Mutating a minibinder against a bifunctional DNA primase/polymerase

The target is the N-terminal part of a bifunctional DNA primase/polymerase from Actinomycetes.

Target sequence: MAGRGPVPVFCSGACRQAAYREWKAAEALPQELTARRRWVRRDESKRPVRADNGRPASVTNPFDRTTFPKASRSRHGVGLGFVLDAGDGLVCVDLDHALGTDGRPLPWAREILDRCPPTFVEVSPSGTGLHIWGRGRVRQGRRIRRADGAGIEVYGDGRYIAVGRRFGRAPLRVADLTELVAELTE

Starting minibinder: MIDPEKMSFSEAVEVLANANYLGDDIPYLKEVYKALKGKLDSPEGKKHRKEAESFLKEIAEELFQ

A model of the two together, with the target as the first chain:
């Protein structure tokens, strides 16, 4: 789907490349994320930067965030980031070091994935973790360390998520994760 | 809903920044936009003038298609 507004008939070569980058990014992301004004860029060290000038972005300053089209078209940084805000009703379950060297989930991560309703999942930018996205409300982040080695973090507010790549054929939609989050944070 | 004329500068910024422009009350958001624009000469507005003007331009692209 094209971005908002018509593409001008006199679009430059740089303009066409920017539109292509936006289109490619949108193909791999659920609309529940792309419809929000929560977007930043990330630098090579996974720090958030402003899409308009590449300066450091604060996750608490709304002026440092922008729309998906502007962030996806930006050439600052090396990728996209999304700032969680509790008002959006979105959560991210971050499974740290969840993938083995073959790119398959470790047993503990598979167990958690099997309990999820079908929802958007991405491989973290490092390639070793998973981000499970969904609907829910988490005001304070939670860190859970389990005896089986699982490293689980749950965020819904005041936190920046470096966007990775779609895991397998994960749905491009988010599901309600209220029950999963409750189970993980008991 | 909070009366836009009673919002602080920060509250108006947060309302516009958090809006879902596909599902939210566009007429209300337009009033918040006008209220925030009117606060550019306030102490908070002057402190953040360039950022607030850029933000309002971006929001206007969404509100006034």
């Amino acid at each position: 789907m094209a971005g908002r507004g018509p593409v001008p008939v006199f679009c430059s070569g740089a303009c066409r490349q920017a539109a292509y980058r936006e289109w490619k990014a949108a193909e791999a992301l659920p609309q529940e994320l792309t419809a929000r004004r929560r977007w930043v860029r990330r630098d090579e060290s996974k720090r958030p930067v402003r899409a308009d000038n590449g300066r450091p972005a604060s996750v608490t300053n709304p002026f440092d965030r922008t729309t998906f089209p502007k962030a996806s078209r930006s050439r600052h940084g090396v990728g996209l980031g999304f700032v969680l805000d509790a008002g959006d009703g979105l959560v991210c379950v971050d499974l740290d070091h969840a993938l083995g060297t073959d790119g398959r989930p470790l047993p503990w991560a598979r167990e958690i994935l099997d309990r999820c309703p079908p929802t958007f999942v991405e491989v973290s930018p490092s390639g070793t973790g998973l981000h499970i996205w969904g609907r829910g409300r988490v005001r304070q982040g939670r860190r859970i360390r389990r005896a089986d080695g699982a490293g689980i973090e749950v965020y819904g507010d005041g936190r920046y998520i470096a966007v990775g790549r779609r895991f397998g054929r994960a749905p491009l939609r988010v599901a309600d994760l209220t029950e999963l989050v409750a189970e993980l944070t008991e | 809903m909070i009366d836009p004329e009673k919002m602080s500068f920060s509250e108006a910024v947060e309302v516009l920044a958090n809006a879902n422009y596909l599902g939210d009350d566009i007429p209300y958001l337009k009033e918040v936009y006008k209220a925030l624009k009117g606060k550019l000469d306030s102490p908070e507005g002057k402190k953040h003038r360039k950022e607030a003007e850029s933000f309002l331009k971006e929001i206007a692209e969404e509100l006034f298609q």

All structures and binding effects here are computed predictions, not experimental findings.

Step 1. S54K changes a serine in the binder's third helix, whose contacts are unknown because the starting design has no reliable pose. How does the variant bind compared with the start? Result: It is predicted to bind more tightly and becomes the current lead. K54 forms a salt bridge with target D52, which probably anchors the helix despite the like charge of target R50 nearby.

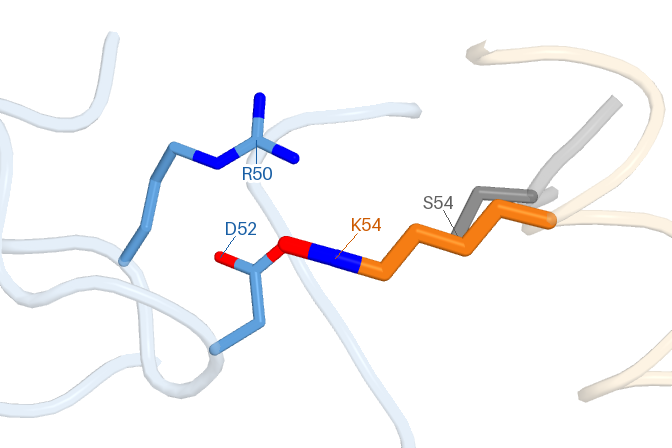
S54K beside target R50 and D52, with the old side chain gray, the new one orange and target residues blue. Only one of the repeated predictions is pictured each time, with dashes for its possible hydrogen bonds; the discussion ignores those that don't recur across predictions.

Step 2. E51L replaces a third-helix glutamate that pairs with target R50 and rests against target F63. Would the complex be more or less stable? Result: Much less stable, by prediction, so E51 stays. The variant has no dependable pose. Leucine could suit an aromatic neighbor, but this spot seems to need something glutamate offers, perhaps its charge or shape.

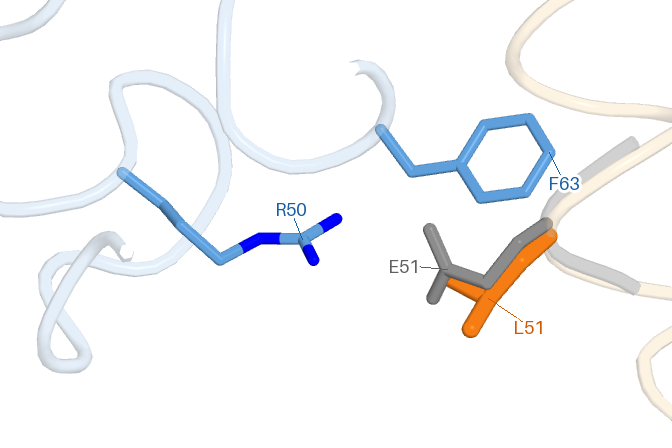
E51L overlaid on the earlier pose, with target R50 and F63.

Step 3. E62N alters a glutamate near the end of the third helix that lies against target T67. How does binding shift, if at all? Result: Predicted binding hardly shifts, and E62 is kept. The shorter asparagine only grazes T67, while binder E58 gains a hydrogen bond to that residue's backbone. The two changes may offset each other.

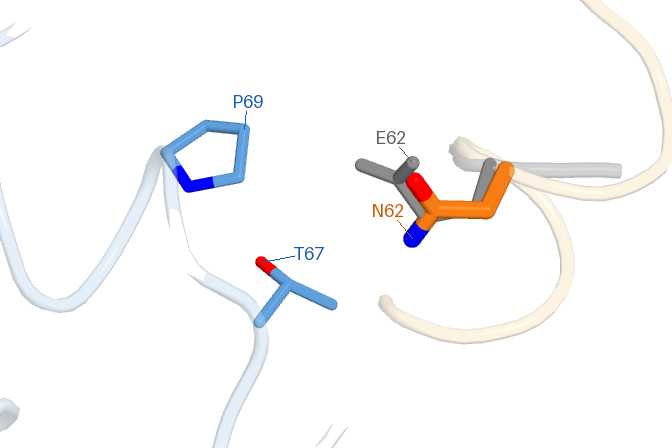
E62N with target T67 and P69.

Step 4. H48F exchanges a third-helix histidine that packs against target F63. What is the consequence for binding? Result: None to speak of is predicted, and the current lead stands. Phenylalanine meets F63 too, so one ring apparently does the job about as well as the other.

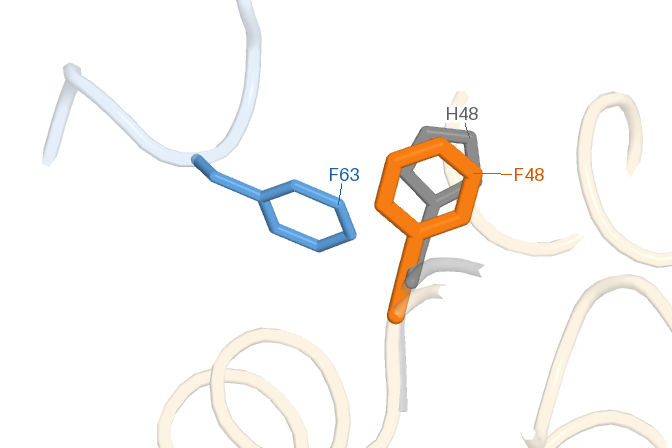
H48F next to target F63.

Step 5. Y21R falls in a binder loop, where the tyrosine's backbone hydrogen-bonds to that of target A35. How does this variant compare with the current lead? Result: It binds more tightly in the model, and R21 is carried forward. Arginine packs against A35 in place of the hydrogen bond. Its long stem may fit that small residue well, though the contacts do not clearly explain the gain.

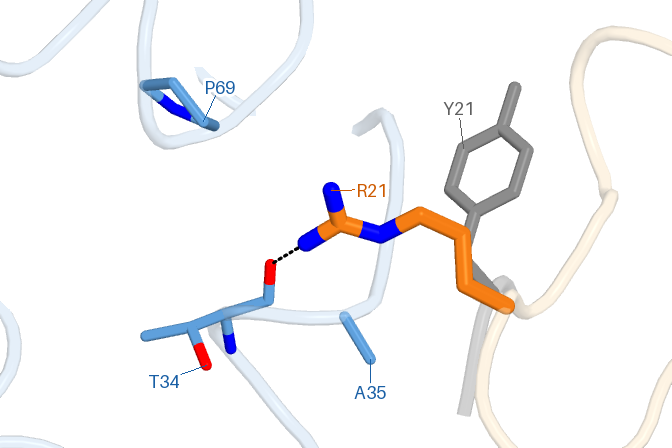
Y21R with target T34, A35 and P69.

Step 6. N20E puts an acid in the same loop, where asparagine leans on target R36. Does the complex gain or lose stability? Result: It is predicted to lose a great deal, so N20 remains. No reliable pose emerges. An acid beside arginine looks attractive, but the loop may depend on asparagine's shorter, neutral side chain.

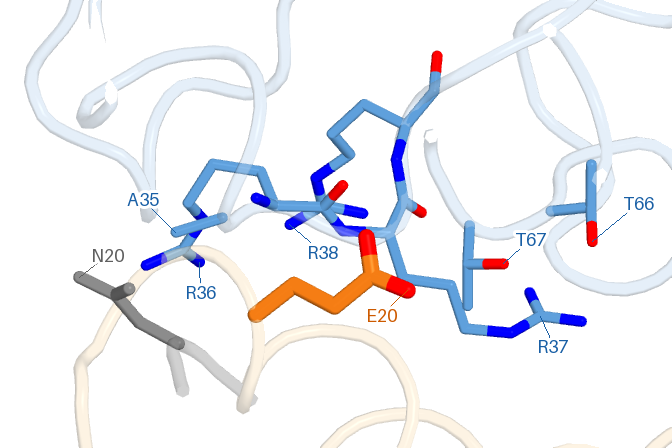
N20E overlaid on the earlier pose, with target A35, R36, R37, R38, T66 and T67.

Step 7. N18T replaces a loop asparagine that hydrogen-bonds to target R38. Which way does binding move, if it moves? Result: Sharply downward in the prediction, and the mutation is dropped. The variant cannot be placed with confidence. Threonine branches close to the backbone and may suit the loop's shape less well.

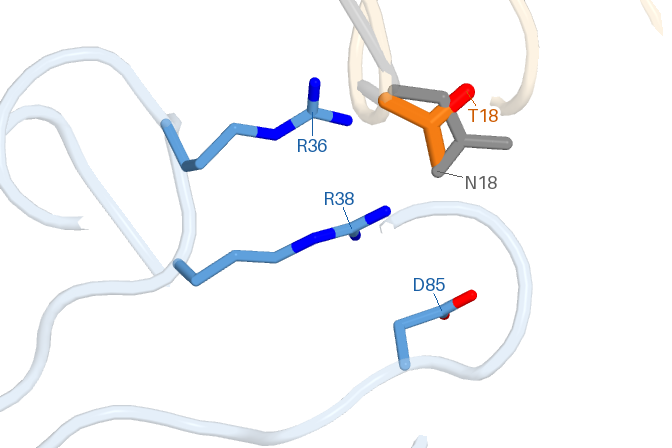
N18T overlaid on the earlier pose, with target R36, R38 and D85.

Step 8. H48R offers arginine in place of the histidine against target F63. What, is the effect on binding? Result: Improvement is predicted, making this the current lead. R48 keeps the F63 contact and adds a hydrogen bond to target N61, which phenylalanine could not supply and which may explain the gain. The helix also rearranges its contacts. Binder I59 and E62 take over from F55 against target R37, binder E51 loses its salt bridge to target R50, and binder E58 approaches the like-charged target D52.

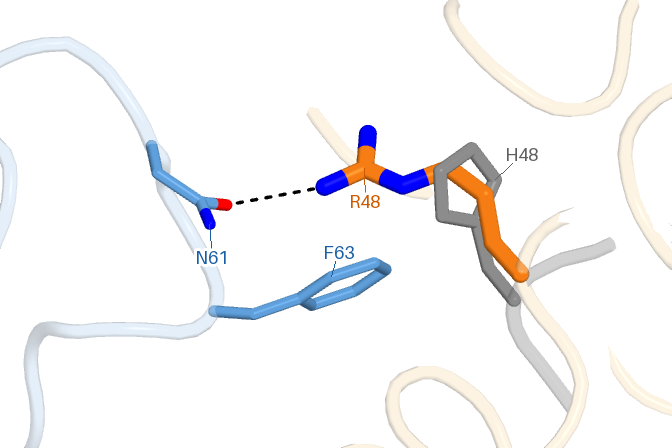
H48R with target N61 and F63.

Step 9. N18T is tried with R48 in place, the asparagine still hydrogen-bonding to target R38. How does this version bind relative to the current lead? Result: Far more weakly, as modelled, so N18 stays. Threonine keeps a hydrogen bond to R38, so that bond alone cannot explain the preference for asparagine. Binder E62 loses its packing on target R37, hinting at a wider disturbance.

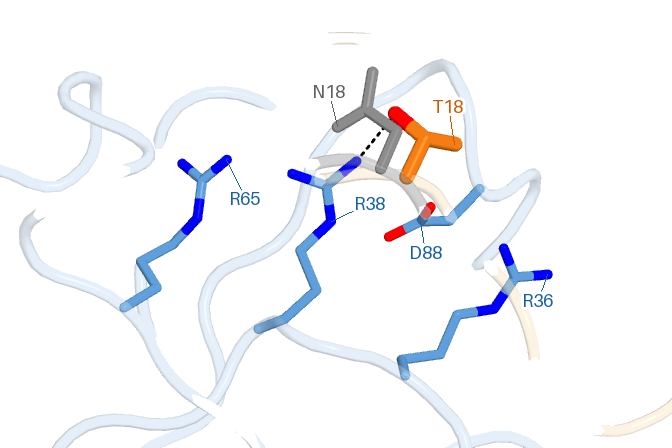
N18T with target R36, R38, R65 and D88.

Step 10. L22M changes a loop leucine that sits against target Q31 and A35. Would the complex be more stable or less? Result: Less stable, according to the model, and L22 is retained. Methionine reaches target E32 as well, and binder E51 regains target R50, but binder E62 comes off target R37. Leucine's compact shape may seat the loop better, even though it touches less.

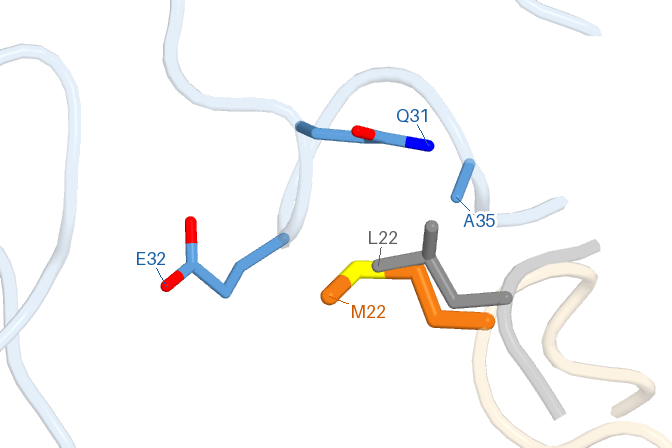
L22M with target Q31, E32 and A35.

Step 11. E51H replaces the glutamate that now lies against target F63 and near the like-charged target D64. Does binding shift? Result: It shifts far downward in the model, leaving the current lead unchanged. No trustworthy pose remains. Removing an apparent repulsion does not help, and since the salt bridge to target R50 is already absent, it cannot be all that E51 provides.

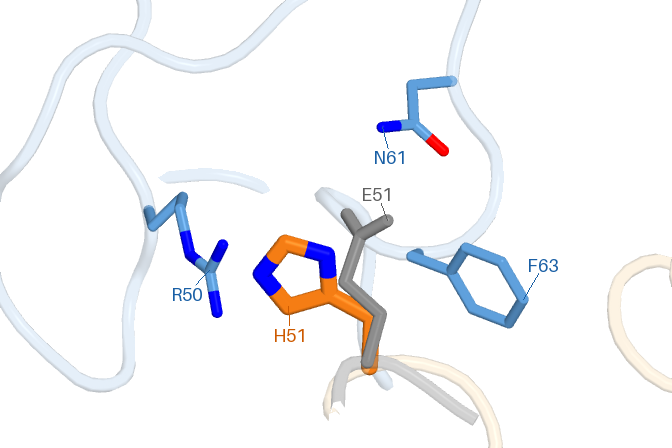
E51H with target R50, N61 and F63.

Step 12. E51V puts a small, branched side chain at that same spot by target F63 and D64. In brief, what happens to binding? Result: A steep predicted decline, so E51 stays. Again there is no reliable pose. Leucine, histidine and valine all lack the negative charge, which may matter near this arginine-rich surface, but the contacts leave the cause open.

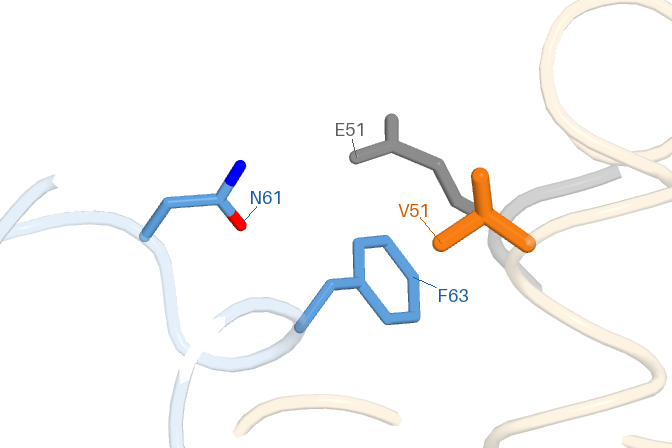
E51V with target N61 and F63.

Step 13. A19Q enlarges a loop alanine that only brushes target A35, R36 and R37. How does the variant bind compared with the current lead? Result: It is predicted to bind much more tightly and takes the lead. Q19 packs against R37, their backbones form a hydrogen bond, and binder E62 gains a salt bridge with target K70. The longer side chain probably fills spare room and settles the loop where the backbones can pair.

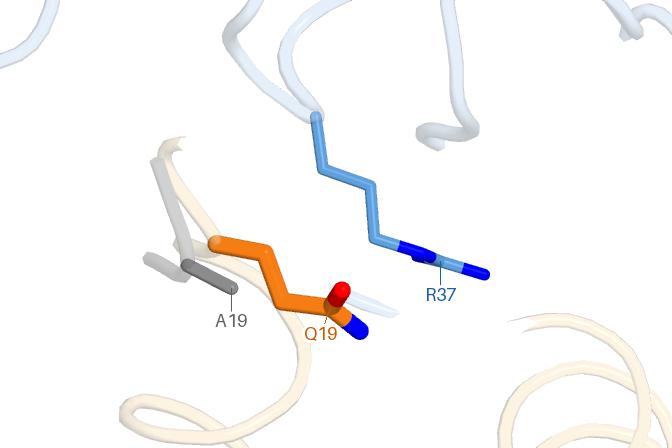
A19Q beside target R37.

Step 14. N18T is now tested beside Q19, where the asparagine packs against target R38 and hydrogen-bonds to both it and target R65. Is the complex more or less stable? Result: Less stable in the prediction, so asparagine is kept. Threonine only skims target R38 and D88, and binder E14 leaves target P62. Across all three backgrounds, asparagine seems better at holding the loop and its neighbors in position.

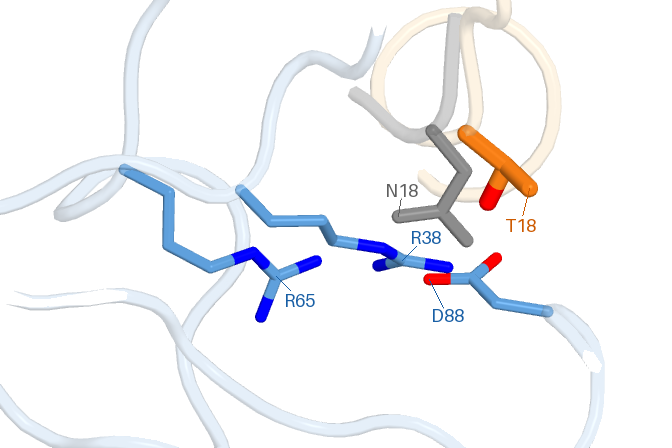
N18T with target R38, R65 and D88.

Step 15. L22Y brings an aromatic ring to the leucine's place against target Q31 and A35. How does binding respond? Result: The model shifts it strongly downward, and L22 stays. Tyrosine finds no lasting contact and the binder moves. Binder R21 meets target R38, D85 and G87, while binder E14 and A17 leave target P62 and E14 loses its salt bridge to target R65. As with methionine, a longer side chain seems to fit poorly.

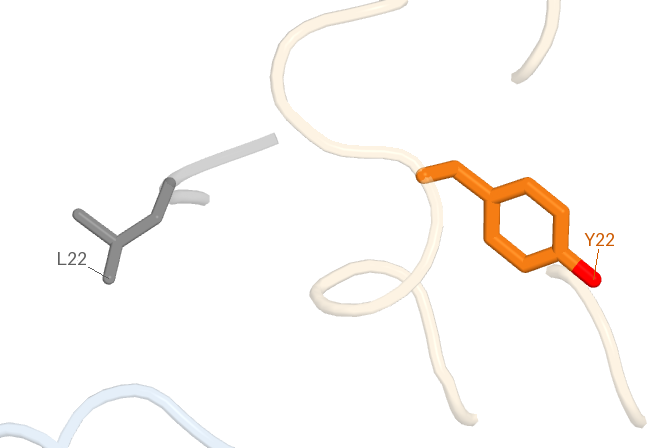
L22Y, with the earlier binder overlaid on the variant's pose and no target residue near enough to draw.

Step 16. N20E is tried with Q19 and R48 present, the asparagine still resting on target R36. What is the binding consequence? Result: A large computed decline, and the mutation is discarded. Glutamate touches target A35, R36 and R37 and hydrogen-bonds to the R37 backbone. However, binder Q19 loses its own bond to that backbone, binder N18 loses target R65, and binder E14 leaves target P62. The new contacts appear to pull the loop out of register.

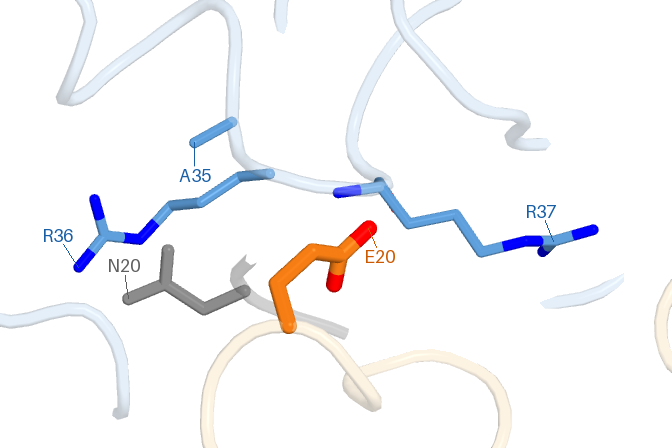
N20E with target A35, R36 and R37.

Step 17. L16Y replaces a first-helix leucine that makes only glancing contact with target R37. How does the variant bind compared with the current lead? Result: Much more weakly, by prediction, so L16 is kept. Tyrosine touches R37 no better, and the pose changes. Binder A17 and Q19 pair with the backbones of target R37 and A35, and binder E14 forms a salt bridge with target R38. Meanwhile E14 and A17 leave target P62, and binder N18 loses its hydrogen bond to R38. The bulky ring may disturb how the helix sits.

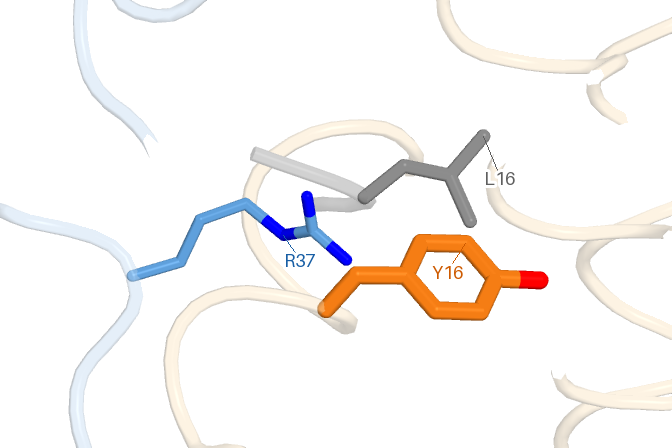
L16Y near target R37.

The best design overall carries S54K, Y21R, H48R and A19Q. It has a confidently modelled interface and is predicted to bind far better than the start.

Final minibinder: MIDPEKMSFSEAVEVLANQNRLGDDIPYLKEVYKALKGKLDSPEGKKRRKEAEKFLKEIAEELFQ

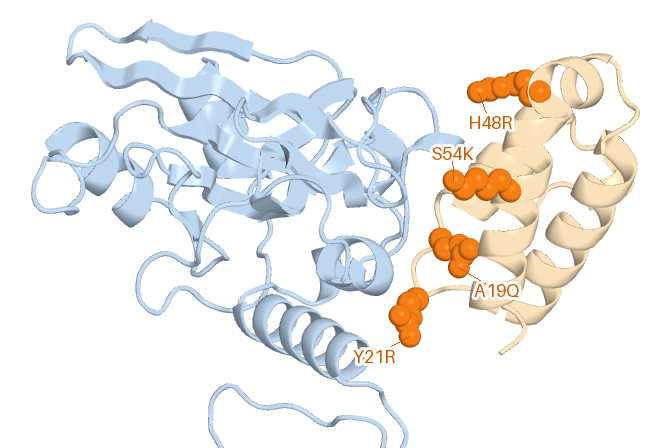
The final complex, with the target pale blue, the binder pale orange and side chains that differ from the start as orange spheres.

For this target, the predictions favor a binder that covers the nonpolar patch at target P62 and F63 and meets the surrounding charges with polar groups. Binder F9, V13, A17 and F55 supply nonpolar cover, and binder R48 both packs on F63 and hydrogen-bonds to target N61. Salt bridges join binder K54 to target D52, binder E14 to target R65, binder E58 and E62 to target R37, and binder E61 and E62 to target K70. Many of these positions are untested by mutation.

Along target A35 to R38, the predictions favor a precisely fitted binder loop: asparagine at 18 and 20, glutamine at 19, arginine at 21 and compact leucine at 22, with 19 and 21 bonding backbone to backbone with the target in the final model. They argue against threonine at 18, glutamate at 20, methionine or tyrosine at 22, tyrosine at 16, and leucine, histidine or valine in place of binder E51. Extra contacts at a single residue seem not to pay when they unseat its neighbors.